# Reading a nanobody interface with an anti-sigma factor antagonist

The starting design is a 120-residue nanobody against an anti-sigma factor antagonist from a Clostridia bacterium.

Target: MIRIEHRQDRLVVFLEGELTFYNSSEIKEQIKREITGNEEQLILEFSGLTMIDSSGVGIIISLLKKMNGKDLVVVAPPPKIARVLEITRINQIVPIVGTLDEAYQK

Starting nanobody: DVQLVESGGGLVQAGGSLGLSCAASGTINDDDVMGWYRQAPGKQREMVATSIDERNFKYADSAKGRFTISRDNAKNTVYLQMNSLKPEDTAVYYCNYMDYSGGPPPQDYWGQGTQVTVSS

In silico complex, binder last:
Amino acid sequence: MIRIEHRQDRLVVFLEGELTFYNSSEIKEQIKREITGNEEQLILEFSGLTMIDSSGVGIIISLLKKMNGKDLVVVAPPPKIARVLEITRINQIVPIVGTLDEAYQK
Amino acid sequence: DVQLVESGGGLVQAGGSLGLSCAASGTINDDDVMGWYRQAPGKQREMVATSIDERNFKYADSAKGRFTISRDNAKNTVYLQMNSLKPEDTAVYYCNYMDYSGGPPPQDYWGQGTQVTVSS
């Protein structure tokens, strides 16, 4: 399940459940439709995620490319999810922070 | 299967410049990321610069302002222009190709490395 909020110049996306091969393309397109070009930051709030696979990780790269140099931040990945982001080296190209307030201070 | 060929390393005096290039061949996917890493003797391999695509780049703090990464998708080639080189930049520089489109884990490819030596 996905919830998208426009907060000033930010797009905040809350993800719950799984982000996997079965749903990643649909979720990607839903988020992309909300990116108008006026956003300075995309926030992916991961606290409700239970599972991510390589297709889900690939969405982060695709969205980063869509942001075209604007900021993308991952917030509050649960420990299992955070380990996947580390193994795949997403943590080296996308900031991962613990709270929305930390993402806002970027 | 991806093969990476690095070139451009060598010996240079402090303050000098070198350009590195890395051509990728084989099975190339849209959700790839290419970059440059380096490893000095007795140290762990560290990221220097990453090219997400032709327009989106990330730099290690040690590289900002001195190094410029660029990417030519038509040639599947990534470049690293290194200016104002310092002795602490001495390392083996590795090209990396990471394919995020595959199943877990993502496929990770490395070049054989090119030596950069900066004399004082």

All structures and binding changes here are computed, not measured. Numbering is sequential along each chain rather than by an antibody scheme, and residues belong to the binder unless marked as the target's.

CDR1 and CDR2 lie against target I61, L64, K65, N68 and I93. CDR3 covers target S54, V57 and T88, while Y37, N96 and D108 converge on target R89. Each variant is built on, and compared with, the best design so far: the incumbent.

## 1. N56D + N96R

N56 in CDR2 contacts target N68 and G69, and N96 in CDR3 hydrogen-bonds to target R89. Is binding predicted to drop with these mutations?

Result: Yes, sharply. No reliable pose emerges. An arginine facing target R89 could repel it, though N56D may also contribute.

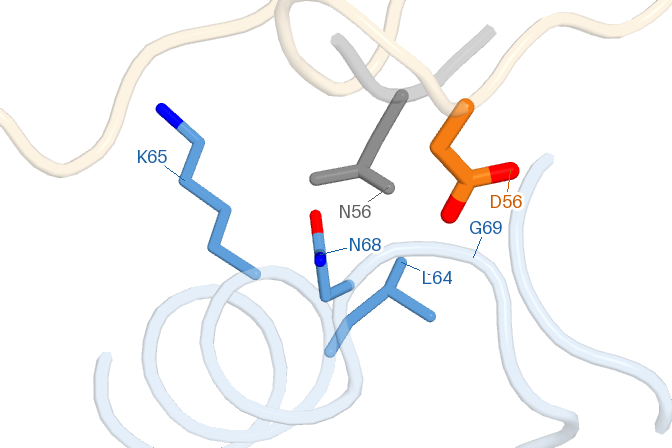
N56D near target L64, K65, N68 and G69, with the old side chain gray, the new one orange and target residues blue. In every panel, a dashed line is a polar contact in that particular model; only those that persist from model to model count as bonds in the text.

## 2. K58Y + G103P

K58 in CDR2 rests on target I93, and G103 in CDR3 grazes target S54. Does this variant improve predicted binding?

Result: Yes, and it becomes the incumbent. Y58 covers target L64 and I93, P103 meets target F21, and D31 gains a salt bridge to target K65. Both rings plausibly suit their nonpolar partners, but their effects cannot be separated.

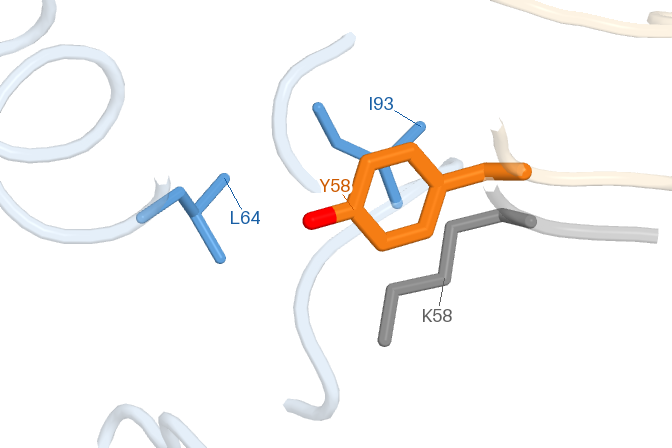
K58Y beside target L64 and I93.

## 3. R55G + N56T

In CDR2, R55 skims target N68, and N56 skims target K65, N68 and G69. What do these mutations do to the modelled interaction?

Result: They loosen it greatly, leaving no dependable pose. Such light contacts do not explain the loss; glycine may unsettle the loop.

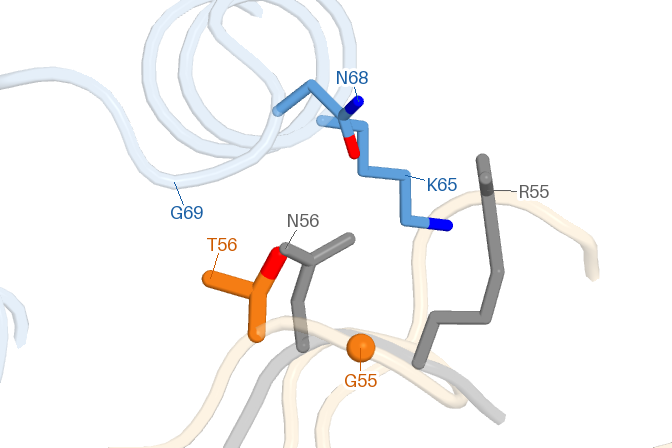
R55G + N56T near target K65, N68 and G69.

## 4. M98Q + Y100F

In CDR3, M98 leans on target T88, while Y100 lies over target V57, G58 and I61 and hydrogen-bonds to the target T88 backbone. Is the variant expected to hold on as well?

Result: Yes, and better still, so both mutations are kept. Q98 now bonds to that backbone, and F100 adds packing against target S54 and T88. The pair seems to divide the polar and nonpolar work.

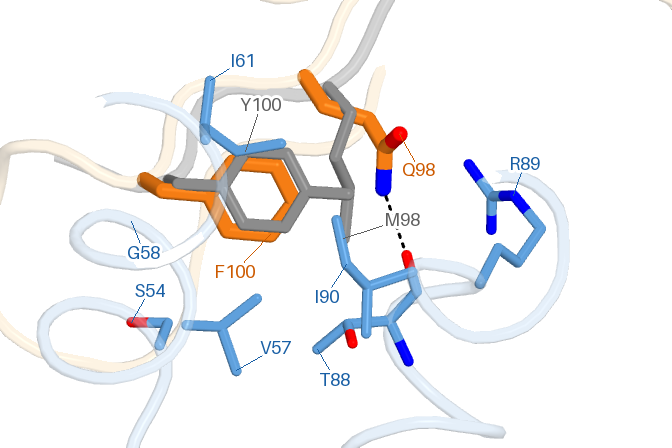
M98Q + Y100F with target S54, V57, G58, I61, T88, R89 and I90.

## 5. D108L

D108 in CDR3 forms a salt bridge with target R89. Is leucine here predicted to help, hurt or be neutral?

Result: It hurts badly. L108 finds no lasting partner, and N96 also loses its bond to target R89. The negative charge probably anchors the polar network around that arginine.

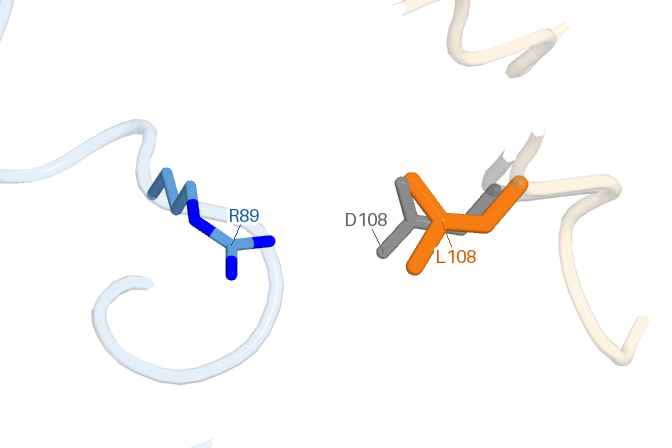
D108L near target R89.

## 6. N56W + P103Y

N56 brushes target L64, K65, N68 and G69, and P103 sits on target F21. What is the expected outcome relative to the incumbent?

Result: Binding is likely much impaired. W56 presses on target K65, N68 and G69, and Y103 retains target F21, but Y58 leaves target L64. The added bulk may displace useful neighbors.

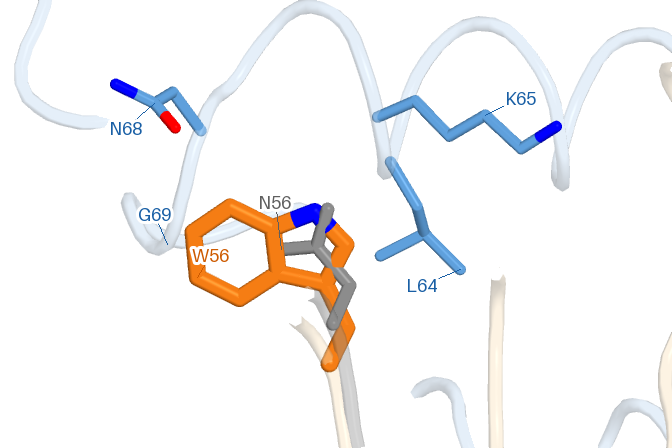
N56W beside target L64, K65, N68 and G69.

## 7. V33R + D108Y

V33 in CDR1 touches target I61, and D108 pairs with target R89. Assuming both are replaced, is binding predicted to drop?

Result: Yes, steeply, and no credible pose remains. Removing the acid may be enough, as variant 5 suggests; a charge against target I61 could compound it.

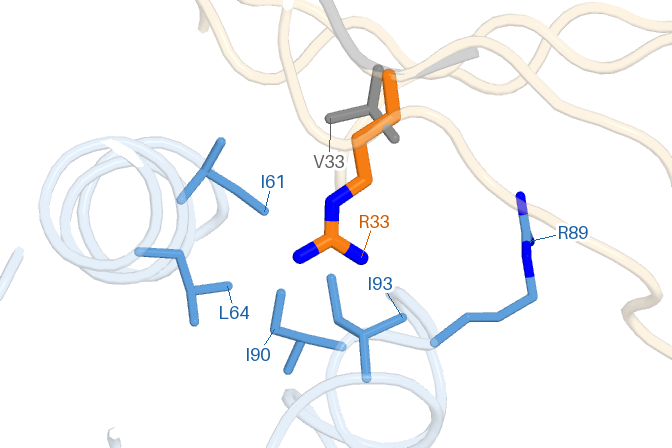
V33R, laid onto the earlier design's pose, with target I61, L64, R89, I90 and I93.

## 8. P106Y

P106 in CDR3 lies against target S54. Does tyrosine represent an improvement in predicted binding?

Result: Yes, and this is the new incumbent. Y106 spans target S54 and T88. The wider ring's packing apparently outweighs the loss of a hydrogen bond from the I52 backbone to target K65.

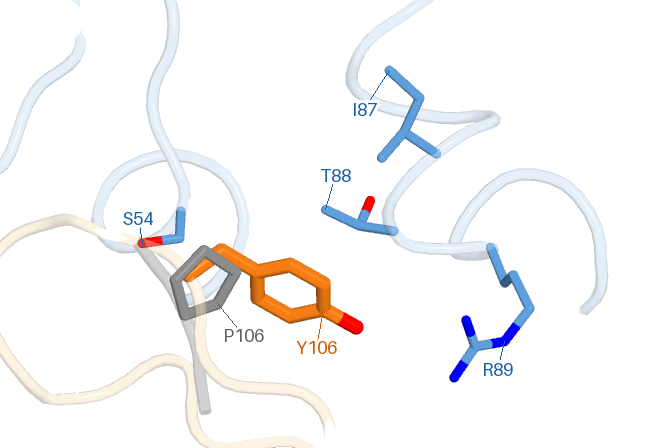
P106Y among target S54, I87, T88 and R89.

## 9. D30S + I52L

The backbone of D30 in CDR1 hydrogen-bonds to target K65, and I52 in CDR2 nestles against target I61, L64 and K65. What happens to the modelled interaction?

Result: Nothing notable, and the incumbent stays. S30 disengages, but the D31 and L52 backbones bond to target K65, perhaps compensating. Leucine keeps isoleucine's packing partners.

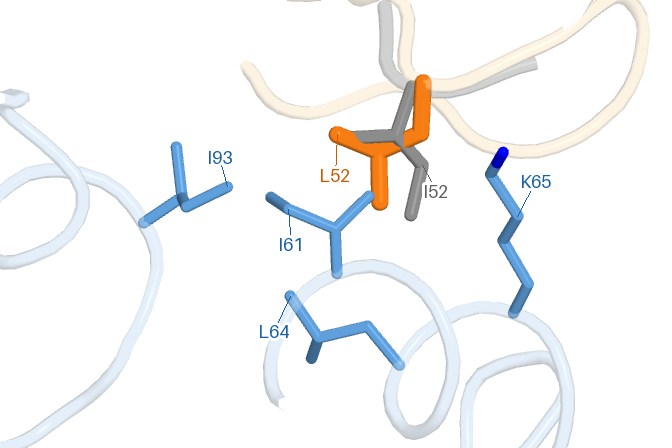
I52L with target I61, L64, K65 and I93.

## 10. I52L + N56T

I52 meets target I61, L64 and K65, while N56 lightly touches the target between L64 and G69. Is the variant expected to hold on as well?

Result: Yes, about as well, so the incumbent stands. L52 packs similarly, and T56 only grazes target K65. Threonine seems tolerable, which casts suspicion on R55G, or the combination, in variant 3.

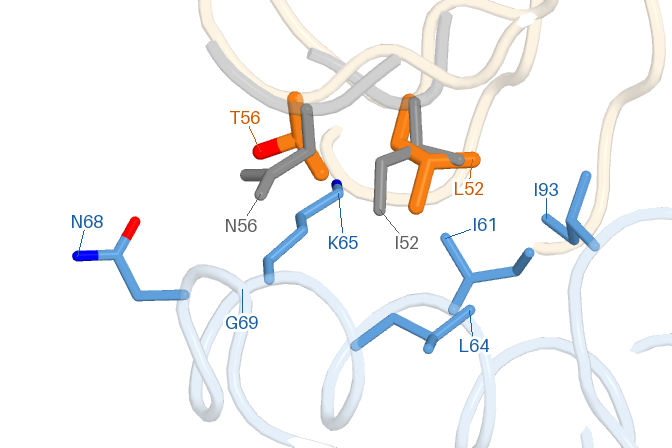
I52L + N56T with target I61, L64, K65, N68, G69 and I93.

## 11. G102L + P105Q

In CDR3, the G102 backbone hydrogen-bonds to target S55, and P105 has no regular partner. Is the pair predicted to help, hurt or be neutral?

Result: It hurts. The backbone bond shifts to target S54, which Q105 just reaches. F100 and Y106 stop packing there, and P104 leaves target D53, suggesting a reshaped loop tip.

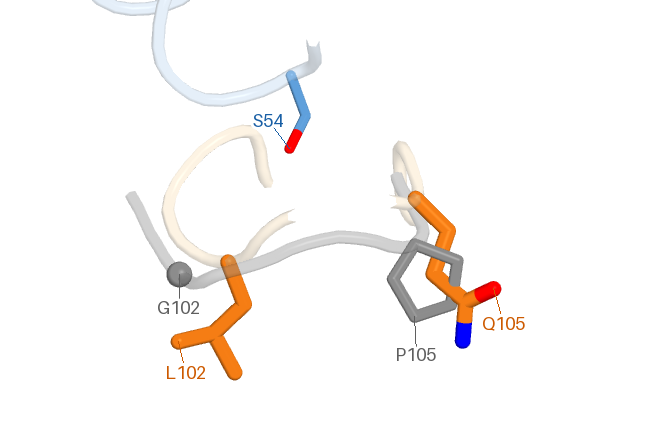
G102L + P105Q near target S54.

## 12. D31Y + D108G

D31 in CDR1 forms a salt bridge with target K65, as D108 does with target R89. How is binding expected to compare?

Result: It is likely far weaker. Y31 reaches target K28 and G58, but G108 has no stable contact, and Y37 and N96 lose their bonds to target R89. The new contacts apparently cannot replace the charge pairing.

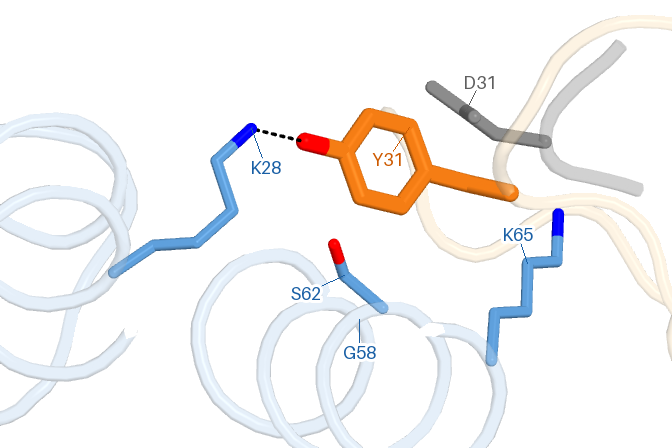
D31Y with target K28, G58, S62 and K65.

## 13. P104R + D108Y

P104 in CDR3 rests on target D53, and D108 pairs with target R89. With these mutations, is binding predicted to drop?

Result: Yes, heavily. R104 merely skims target S54. Y108 packs against target T88 and R89 and bonds to nearby target backbone, yet Y37, N96 and Q98 lose their hydrogen bonds. Even a well-connected ring seems a poor substitute for the acid.

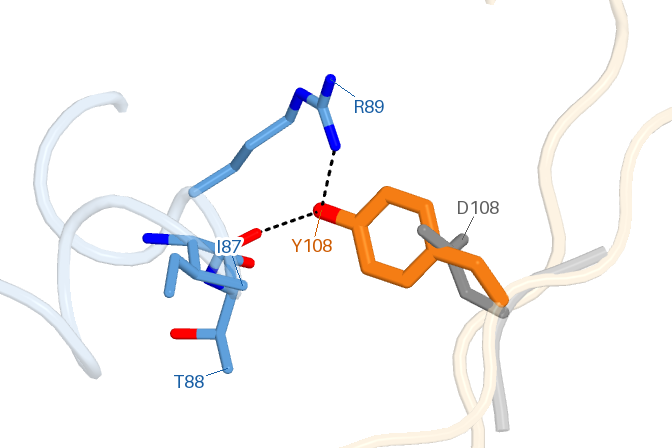
D108Y beside target I87, T88 and R89.

## 14. P103L + Y106G

P103 contacts target F21, and Y106 covers target S54 and T88. Does this variant improve predicted binding?

Result: No, it is a regression. L103 keeps target F21, but G106 hardly reaches target S54, and F100, G102 and P104 lose contacts. The missing ring is a likely cause, though losing proline's stiffness may matter too.

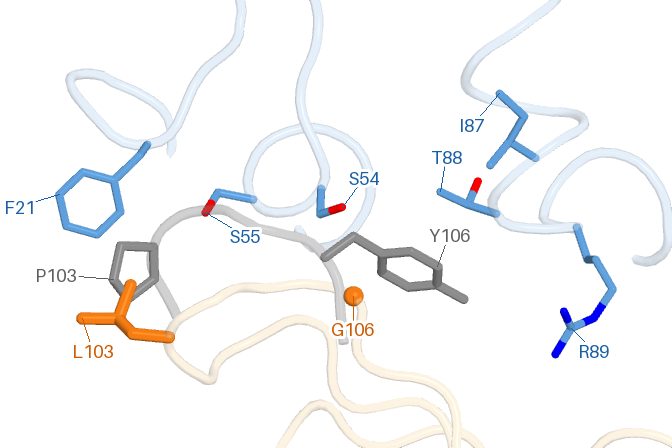
P103L + Y106G with target F21, S54, S55, I87, T88 and R89.

## 15. N56T + Y58I

N56 lightly touches the target around K65 and N68, while Y58 bridges target L64 and I93. What do the mutations do to the modelled interaction?

Result: They loosen it. T56 stays peripheral, and I58 keeps target I93 but misses target L64. Since N56T was tolerated in variant 10, the shorter reach at position 58 is the likelier cause.

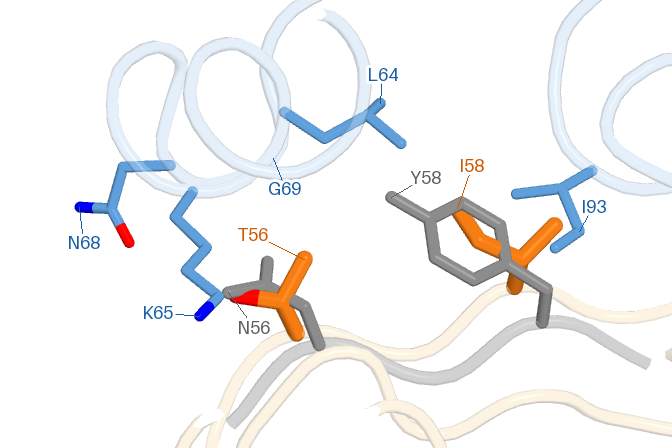
N56T + Y58I with target L64, K65, N68, G69 and I93.

## 16. G102S + Y106F

The G102 backbone bonds to target S55, and Y106 lies across target S54 and T88. Is the variant expected to hold on as well?

Result: Yes, about equally, and the incumbent remains. Both positions keep their contacts, suggesting that serine fits and that the tyrosine hydroxyl is dispensable.

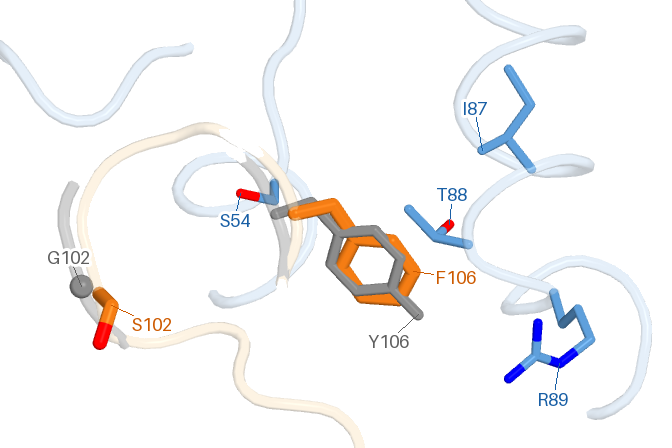
G102S + Y106F near target S54, I87, T88 and R89.

## The final design

The best design is variant 8, carrying K58Y + M98Q + Y100F + G103P + P106Y. Its interface is confidently modelled, and it is predicted to bind far better than the starting design.

Final nanobody: DVQLVESGGGLVQAGGSLGLSCAASGTINDDDVMGWYRQAPGKQREMVATSIDERNFYYADSAKGRFTISRDNAKNTVYLQMNSLKPEDTAVYYCNYQDFSGPPPYQDYWGQGTQVTVSS

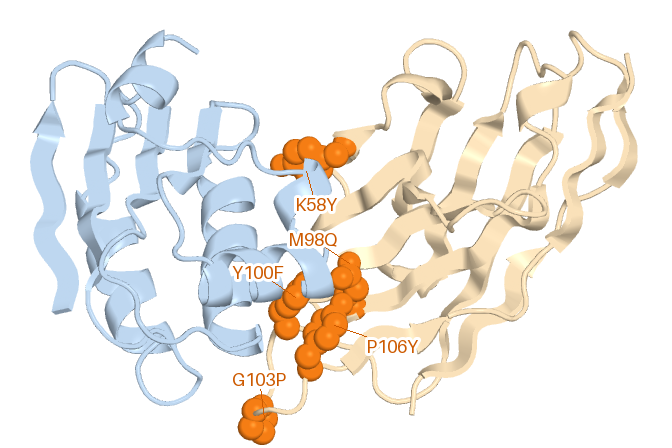
The final complex, with the target pale blue, the binder pale orange and side chains that differ from the start as orange spheres.

## What does this target want from a binder?

The predictions favor an acid at position 108 facing target R89, supported by hydrogen bonds from Y37 and N96. Every variant lacking that aspartate fares far worse. D31 offers a similar charge pairing with target K65.

Along the target's helices, they favor aromatic rings: Y58 across target L64 and I93, F100 over target V57 and I61, and tyrosine or phenylalanine at 106 over target S54 and T88. Aliphatic residues suit positions 33 and 52, and Q98 supplies a bond to the target T88 backbone. At the CDR3 tip, they favor a small residue at 102 and retaining the prolines, with P103 on target F21.

On evidence from paired mutations only, the predictions discourage arginine at 33 or 96, glycine at 55 or 106, and bulky residues at 56 or 103. New contacts that come at the expense of the network around target R89 appear to be a poor trade.